# Side-chain replacements in a nanobody modelled against a DUF433 domain-containing protein

Target, a DUF433 domain-containing protein (possibly a single domain of it): MTIDWSTCKEVERIPDKVSGEWLFRGTRVPVRSLFENLEDGASLSDFLDWFPGVSRQQAENVLAHAAASLGVTAES

Starting nanobody (VHH): QLQLVESGGGLVQAGGSMRLSCAASRNDGLMARGWHRQAPGKQRELVAKIEDDGADYADSVKGRFTISRDNTKNTVYLQMNSLKVEDTAVYYCAAFNIGTFRMYWGQGTQVTVSS

The predicted pose of the binder on its target:
């Protein structure tokens, strides 16, 4: 199961930009980096301190999108 | 893998000085470096960061703390002067690879400022 990022308004994917990865809209920051850095122990505040082009609202909305996506897969 | 090791923490009297060091095990591309701290019962906060274009500081430490970098040793330093009891915290060094968007964290070193 993969998360459908095409329905998330806070992200975009543009050919030839950052290898076609899903990015926070208006930035060159991959959505994946949020999750990887949180997994490594950073807080959301830590992430935003080092990625100032990403707003707190964008990051929170991306997290909410991921959480909602996991909920629809639980009982198939 | 990149590992960060902090040193230099300990006990110091208010008004005193202390220097923290953070050695990195390897030099992988572009890396911004920084220090965060976490006081008891508080969220971890950025203290200072250093990038190619200079250094930035939290308002609470401006004028008292100085971050510097020795690239020949893969080490960053945090010089802490005029220490206050409020500076008591675990200090974590951080490194950031701009090309991979990956942050790296040290294990933390305790700094205790006594009155």
């Amino acid at each position: 199961m993969t998360i459908d990022w095409s329905t998330c308004k806070e992200v975009e994917r543009i050919p030839d930009k950052v290898s076609g990865e899903w990015l926070f809209r208006g930035t060159r920051v991959p959505v994946r980096s949020l999750f990887e850095n949180l997994e490594d122990g950073a807080s959301l505040s830590d992430f935003l301190d080092w990625f100032p082009g990403v707003s707190r609202q964008q990051a929170e909305n991306v997290l909410a999108h991921a959480a909602a996506s996991l909920g629809v897969t639980a009982e198939s | 893998q990149l590992q960060l090791v902090e040193s230099g923490g300990g006990l110091v009297q208010a008004g005193g000085s202390m220097r923290l060091s953070c050695a990195a095990s390897r030099n992988d591309g572009l890396m911004a470096r920084g220090w965060h701290r976490q006081a008891p019962g508080k969220q971890r906060e950025l203290v200072a960061k250093i990038e190619d274009d200079g250094a930035d500081y939290a308002d609470s430490v401006k004028g008292r703390f100085t971050i510097s970098r020795d690239n020949t040793k893969n080490t960053v330093y945090l010089q802490m002067n005029s220490l206050k009891v409020e500076d008591t915290a675990v200090y974590y060094c951080a490194a950031f690879n701009i090309g991979t968007f990956r942050m790296y964290w040290g294990q933390g070193t305790q700094v205790t400022v006594s009155s």

The target site combined helical residues, including Ser33, Asn37, Asp40, Asp46, Phe47, Asp49 and Trp50, with loop residues such as Arg28, Val29, Pro30 and Phe51. It thus offered both aromatic and acidic side chains. Numbering ran sequentially along each chain and followed no antibody scheme.

Nothing was measured in a laboratory: every structure and outcome was a computed prediction. Each round was built on, and compared with, the best design so far, termed the reference.

## Round 1: p.Arg33Lys, p.Gly34Ala and p.Phe101Val

The nanobody carrying p.Arg33Lys, p.Gly34Ala and p.Phe101Val was predicted to bind far worse and could not be placed reliably. In the reference, CDR1 residues Arg33 and Gly34 only grazed target Trp50, whereas Phe101 in CDR3 lay against target Arg28, Val29, Pro30 and Phe51. Valine probably could not cover that patch, although its effect was not isolated.

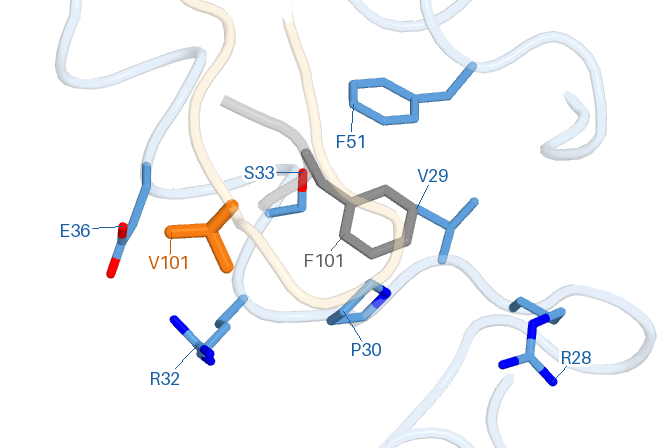
The p.Phe101Val replacement near target Arg28, Pro30 and Phe51, with the old side chain gray, the new one orange and target residues blue. Dashes in these pictures mark polar contacts in a single prediction; a bond that most other predictions lack is treated as absent in the text.

## Round 2: p.Arg33Lys, p.Gly34Lys and p.Phe101Asn

With p.Arg33Lys, p.Gly34Lys and p.Phe101Asn, the modelled interface deteriorated sharply, and no dependable complex emerged. A small polar amide replaced the binder's phenyl ring, while a long charged chain appeared at its position 34, near target Trp50. Either could have disrupted nonpolar packing.

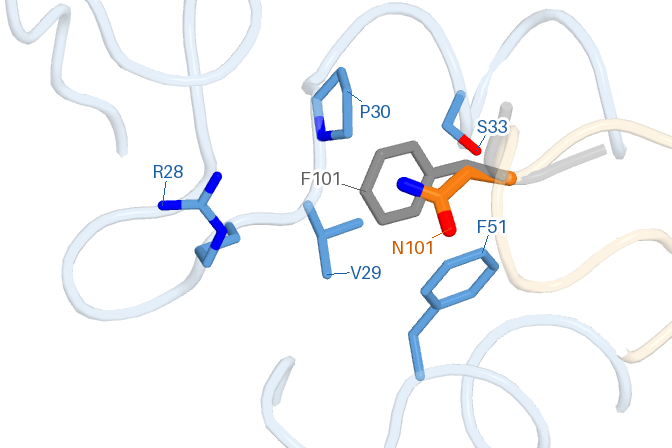
The p.Phe101Asn replacement with target Arg28, Val29, Pro30, Ser33 and Phe51.

## Round 3: p.Arg33Pro

On its own, p.Arg33Pro was computed to be unfavorable. Binder Arg33 had only brushed target Trp50, and the variant's placement was uncertain, so contacts did not explain the result. Proline restricts the backbone and might have altered the shape of CDR1. The starting design remained the reference.

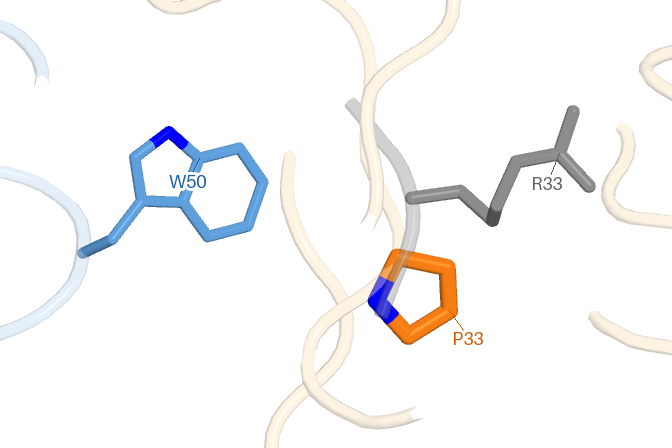
The p.Arg33Pro replacement beside target Trp50.

## Round 4: p.Leu30Asp, p.Arg33Pro and p.Phe96Leu

The modelled interface improved with p.Leu30Asp, p.Arg33Pro and p.Phe96Leu, and all three were carried forward. Binder position 30 in CDR1 made no consistent target contact before or after, and Pro33 stayed at the margin of target Trp50. In CDR3, Leu96 rested against target Trp50 and Phe51, as phenylalanine had. Packing was lost between binder Ala32 and target Trp50, and between binder Phe101 and target Val29.

The gain therefore involved no new partners. The smaller, more flexible leucine may have fitted the aromatic pair more comfortably, but this round alone could not assign credit.

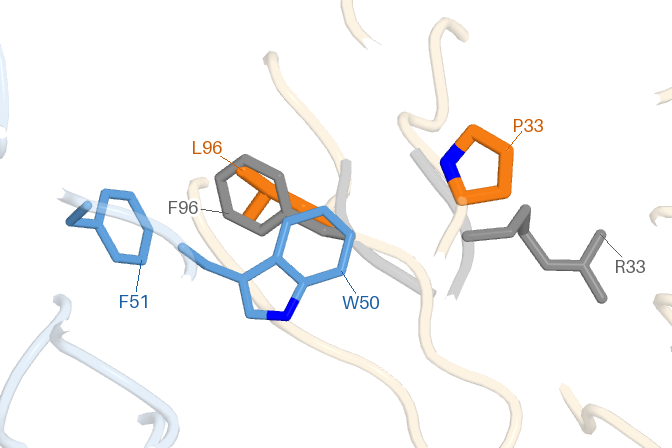
The p.Phe96Leu and p.Arg33Pro replacements with target Trp50 and Phe51.

## Round 5: p.Gly34Ile, p.Lys49Met and p.Leu96Tyr

Together, p.Gly34Ile, p.Lys49Met and p.Leu96Tyr were expected to hurt severely, leaving no reliable binding geometry. Binder Lys49 in CDR2 had donated a hydrogen bond to the backbone of target Asp49 while lying against target Trp50. Methionine could mimic its hydrocarbon stem but not its amine. Added bulk at binder positions 34 and 96 may also have crowded the tryptophan.

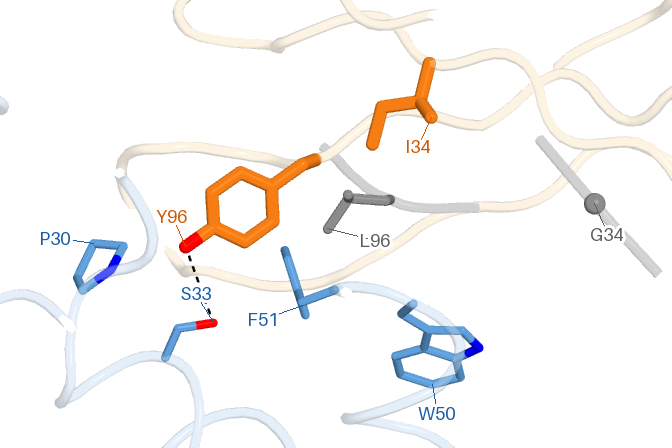
The p.Leu96Tyr and p.Gly34Ile replacements with target Pro30, Ser33, Trp50 and Phe51.

## Round 6: p.Ala94Trp

The single replacement p.Ala94Trp was computed to be highly unfavorable. Binder Ala94, at the base of CDR3, had sat against target Trp50, and the variant had no well-defined position on the target. A space that suited a methyl group was probably too tight for an indole.

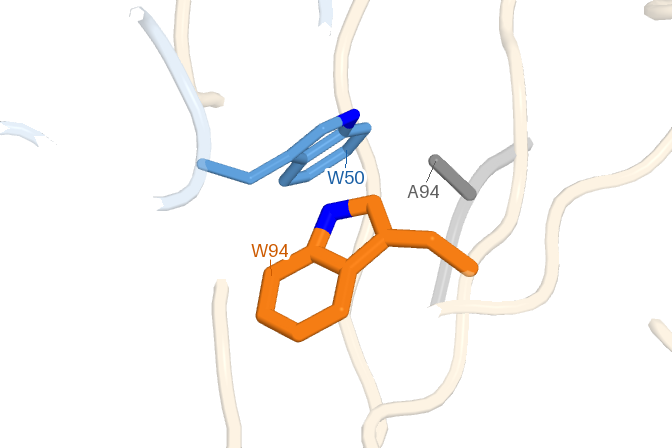
The p.Ala94Trp replacement beside target Trp50.

## Round 7: p.Leu96Thr

After p.Leu96Thr, the nanobody was predicted to bind much worse. The packing of binder Leu96 against target Trp50 and Phe51 gave way to an uncertain arrangement. Threonine is shorter, branched near the backbone and partly polar, so it probably covered those rings poorly.

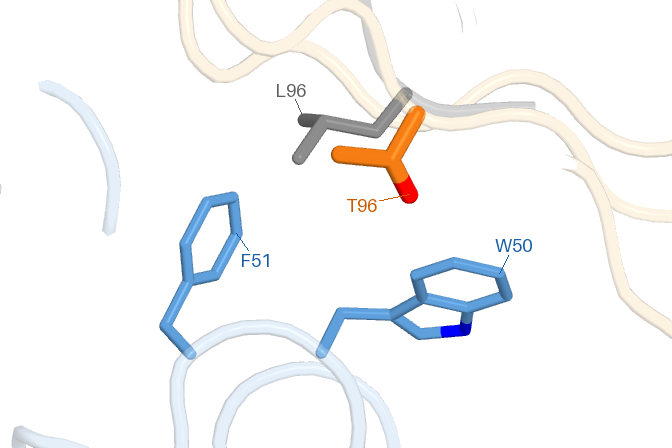
The p.Leu96Thr replacement with target Trp50 and Phe51.

## Round 8: p.Gly34Asn, p.Lys49Tyr and p.Leu96Met

The modelled interface deteriorated greatly under p.Gly34Asn, p.Lys49Tyr and p.Leu96Met, and new contacts could not be assigned. Methionine kept binder position 96 hydrophobic, but the amine that had bonded to the backbone of target Asp49 was gone, and a polar side chain replaced the glycine near target Trp50. Methionine itself could not be judged in this company.

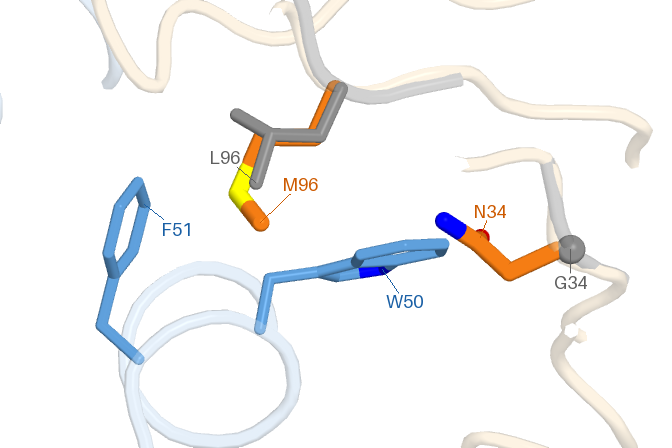
The p.Leu96Met and p.Gly34Asn replacements, laid onto the reference pose, with target Trp50 and Phe51.

## Round 9: p.Lys49Arg, p.Phe101Lys and p.Arg102Leu

The combination of p.Lys49Arg, p.Phe101Lys and p.Arg102Leu was expected to hurt badly and yielded no credible complex. Binder Phe101 had covered target Pro30 and Phe51, while its CDR3 neighbor Arg102 had touched target Glu36 and formed a salt bridge with target Asp40. Placing a charged lysine on the nonpolar patch was a plausible cause, though the other replacements may have contributed.

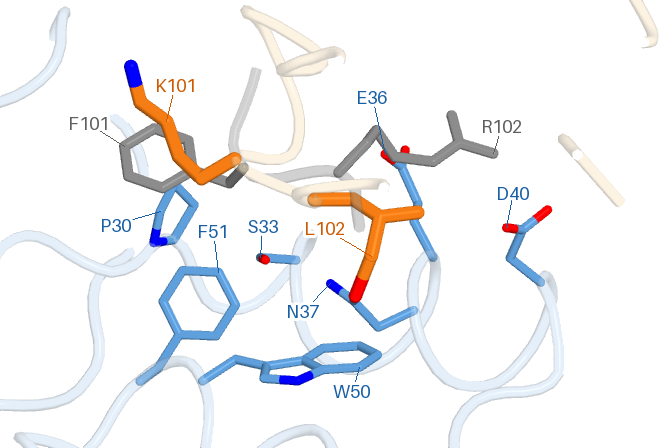
The p.Phe101Lys and p.Arg102Leu replacements with target Pro30, Glu36, Asn37, Asp40 and Phe51.

## Round 10: p.Leu96Phe

The reversion p.Leu96Phe was computed to be strongly unfavorable. Both side chains contacted target Trp50 and Phe51, so the difference presumably lay in how closely their shapes fitted. This round isolated binder position 96: with Asp30 and Pro33 present, leucine was clearly preferred, which supported a role for it in the gain of round 4.

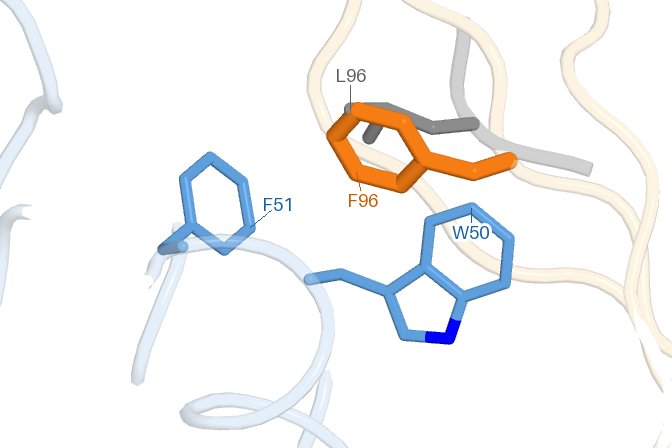
The p.Leu96Phe replacement with target Trp50 and Phe51.

## Round 11: p.Gly34Tyr

The p.Gly34Tyr variant was predicted to bind far worse, and its orientation was unresolved. Binder Gly34 had made only glancing contact with target Trp50. Its value may have lain in leaving room for that ring, a reading consistent with the earlier combinations that enlarged this position.

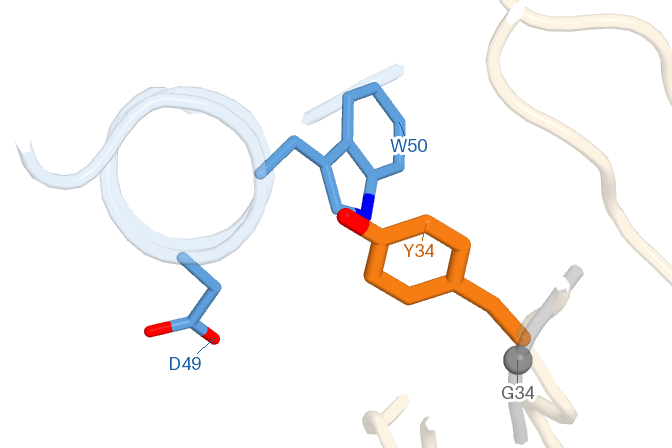
The p.Gly34Tyr replacement with target Asp49 and Trp50.

## Round 12: p.Ala32Leu, p.Leu96Ile and p.Phe101Tyr

With p.Ala32Leu, p.Leu96Ile and p.Phe101Tyr, the modelled interface deteriorated. Binder position 32 in CDR1 still hardly reached target Trp50, and Ile96 retained both aromatic partners. Binder Tyr101 kept the packing against target Pro30 and Phe51 and the backbone hydrogen bond to target Asn37. It also gained contact with target Ser33 and a hydrogen bond to the backbone of target Arg28.

These contacts did not explain the decline. Isoleucine's different branching might have fitted less well, but the replacements were not separated.

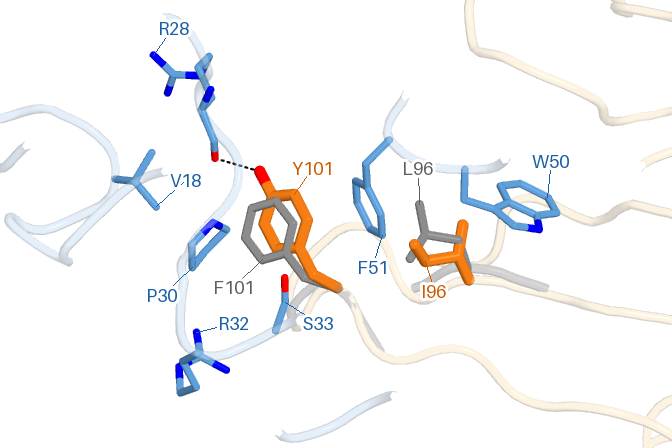
The p.Phe101Tyr and p.Leu96Ile replacements with target Arg28, Pro30, Ser33, Trp50 and Phe51.

## Round 13: p.Met103Ile

The p.Met103Ile variant was predicted to bind better and became the reference. This CDR3 position kept its backbone hydrogen bond to target Asn37 and its packing against target Asn37 and Trp50, but exchanged target Phe47 for Phe51. In the binder framework, Trp105 gained contact with target Ala42, while Leu46 lost contact with target Trp50.

The more compact, less flexible isoleucine may have consolidated the hydrophobic cluster that binder Leu96 and Phe101 formed around target Phe51.

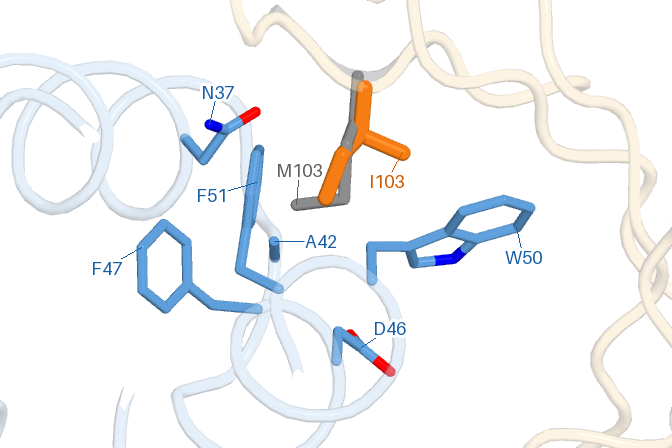
The p.Met103Ile replacement with target Asn37, Ala42, Phe47, Trp50 and Phe51.

## Round 14: p.Ala32Val

The p.Ala32Val replacement was computed to be roughly neutral and was not retained. Binder Val32 settled against target Trp50, which alanine had scarcely reached. Extra packing from this side of the ring apparently added little.

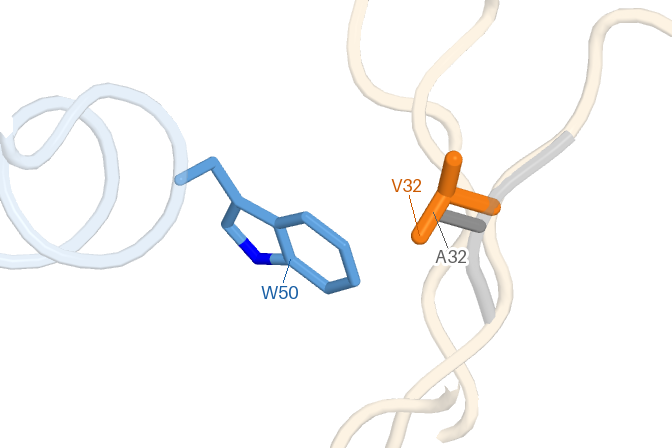
The p.Ala32Val replacement beside target Trp50.

## Round 15: p.Gly34Trp, p.Leu96Phe and p.Arg102Tyr

Introducing p.Gly34Trp, p.Leu96Phe and p.Arg102Tyr was expected to hurt greatly, and no trustworthy arrangement resulted. The binder lost the arginine that had paired with target Asp40 and gained large rings near target Trp50. Crowding was a likely cause, given rounds 10 and 11.

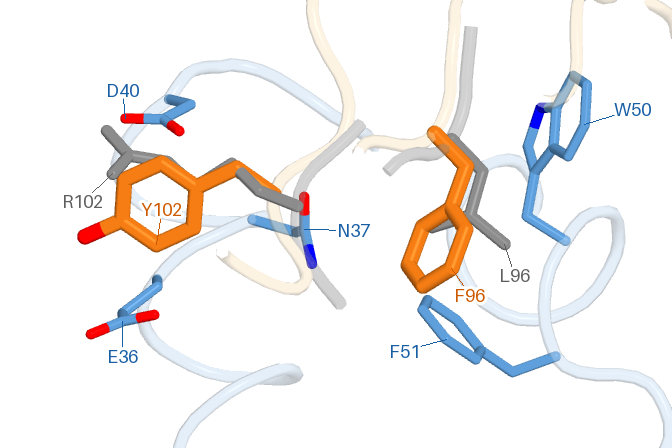
The p.Leu96Phe and p.Arg102Tyr replacements, laid onto the reference pose, with target Asn37, Asp40, Trp50 and Phe51.

## Round 16: p.Arg102Leu

With p.Arg102Leu, predicted binding was essentially unchanged, and the reference kept arginine. Binder Leu102 traded the salt bridge to target Asp40 for packing against target Asn37. Binder Phe101 gained contact with target Ser33, and binder Trp105 lost contact with target Ala42. The salt bridge thus appeared replaceable, suggesting that the other replacements mattered more in round 9.

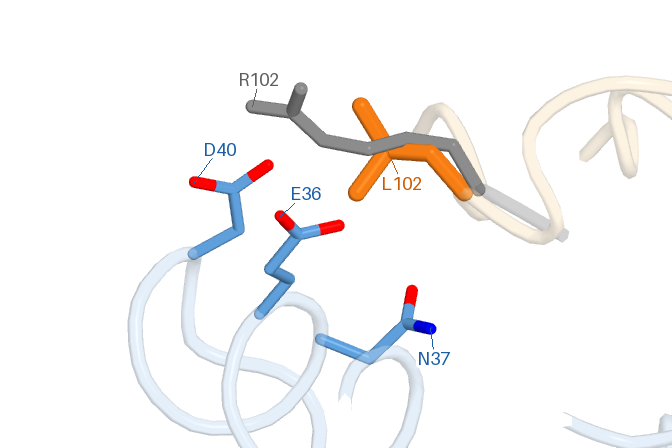
The p.Arg102Leu replacement with target Glu36, Asn37 and Asp40.

## Round 17: p.Leu96Asp

The modelled interface deteriorated severely with p.Leu96Asp, and the nanobody could no longer be positioned with confidence. Binder Leu96 had covered target Trp50 and Phe51. A short carboxylate there would probably lose that packing and be costly to bury, especially at an already acidic site.

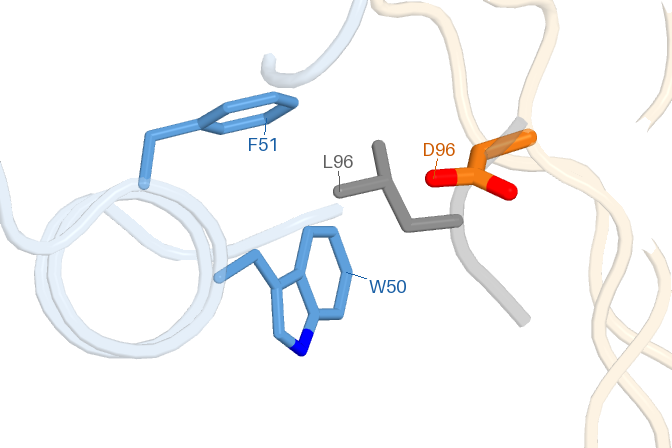
The p.Leu96Asp replacement with target Trp50 and Phe51.

## The resulting design and the target's preferences

The best design came from round 13 and carried p.Leu30Asp, p.Arg33Pro, p.Phe96Leu and p.Met103Ile. It was predicted to bind far better than the starting nanobody, although confidence in its interface was moderate.

Final nanobody: QLQLVESGGGLVQAGGSMRLSCAASRNDGDMAPGWHRQAPGKQRELVAKIEDDGADYADSVKGRFTISRDNTKNTVYLQMNSLKVEDTAVYYCAALNIGTFRIYWGQGTQVTVSS

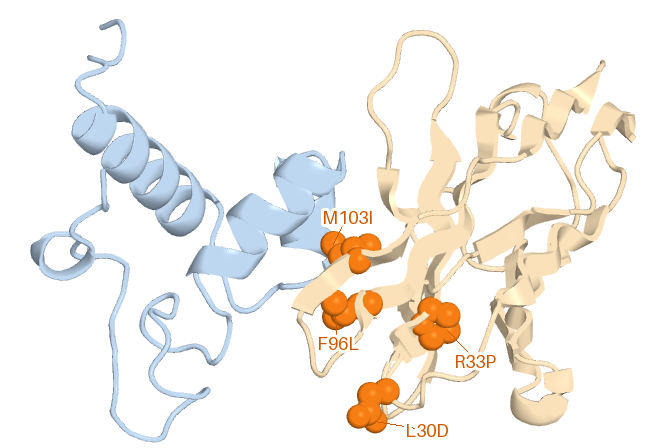
The whole final complex, with the target pale blue, the binder pale orange and side chains that differ from the start as orange spheres.

The predictions favored a closely fitted hydrophobic surface around target Trp50 and Phe51. On the binder, this meant leucine at 96, isoleucine over methionine at 103, and small residues at 34 and 94. Binder Phe101 extended the surface to target Val18 and Pro30, though it was never replaced alone. Backbone hydrogen bonds from binder positions 101 and 103 held target Asn37.

Around this core, binder Lys49, also varied only in combinations, bonded to the backbone of target Asp49. The framework contacts went untested: His36 hydrogen-bonded to target Trp50, Arg44 formed a salt bridge with target Asp46, Leu46 met target Asp49, and Trp105 lay against target Ala42 and Asp46.

The binder tolerated valine at 32 and leucine at 102 without a computed gain. The predictions argued most clearly against bulky rings at its positions 34 and 94, and against aromatic, small polar or acidic side chains in place of Leu96.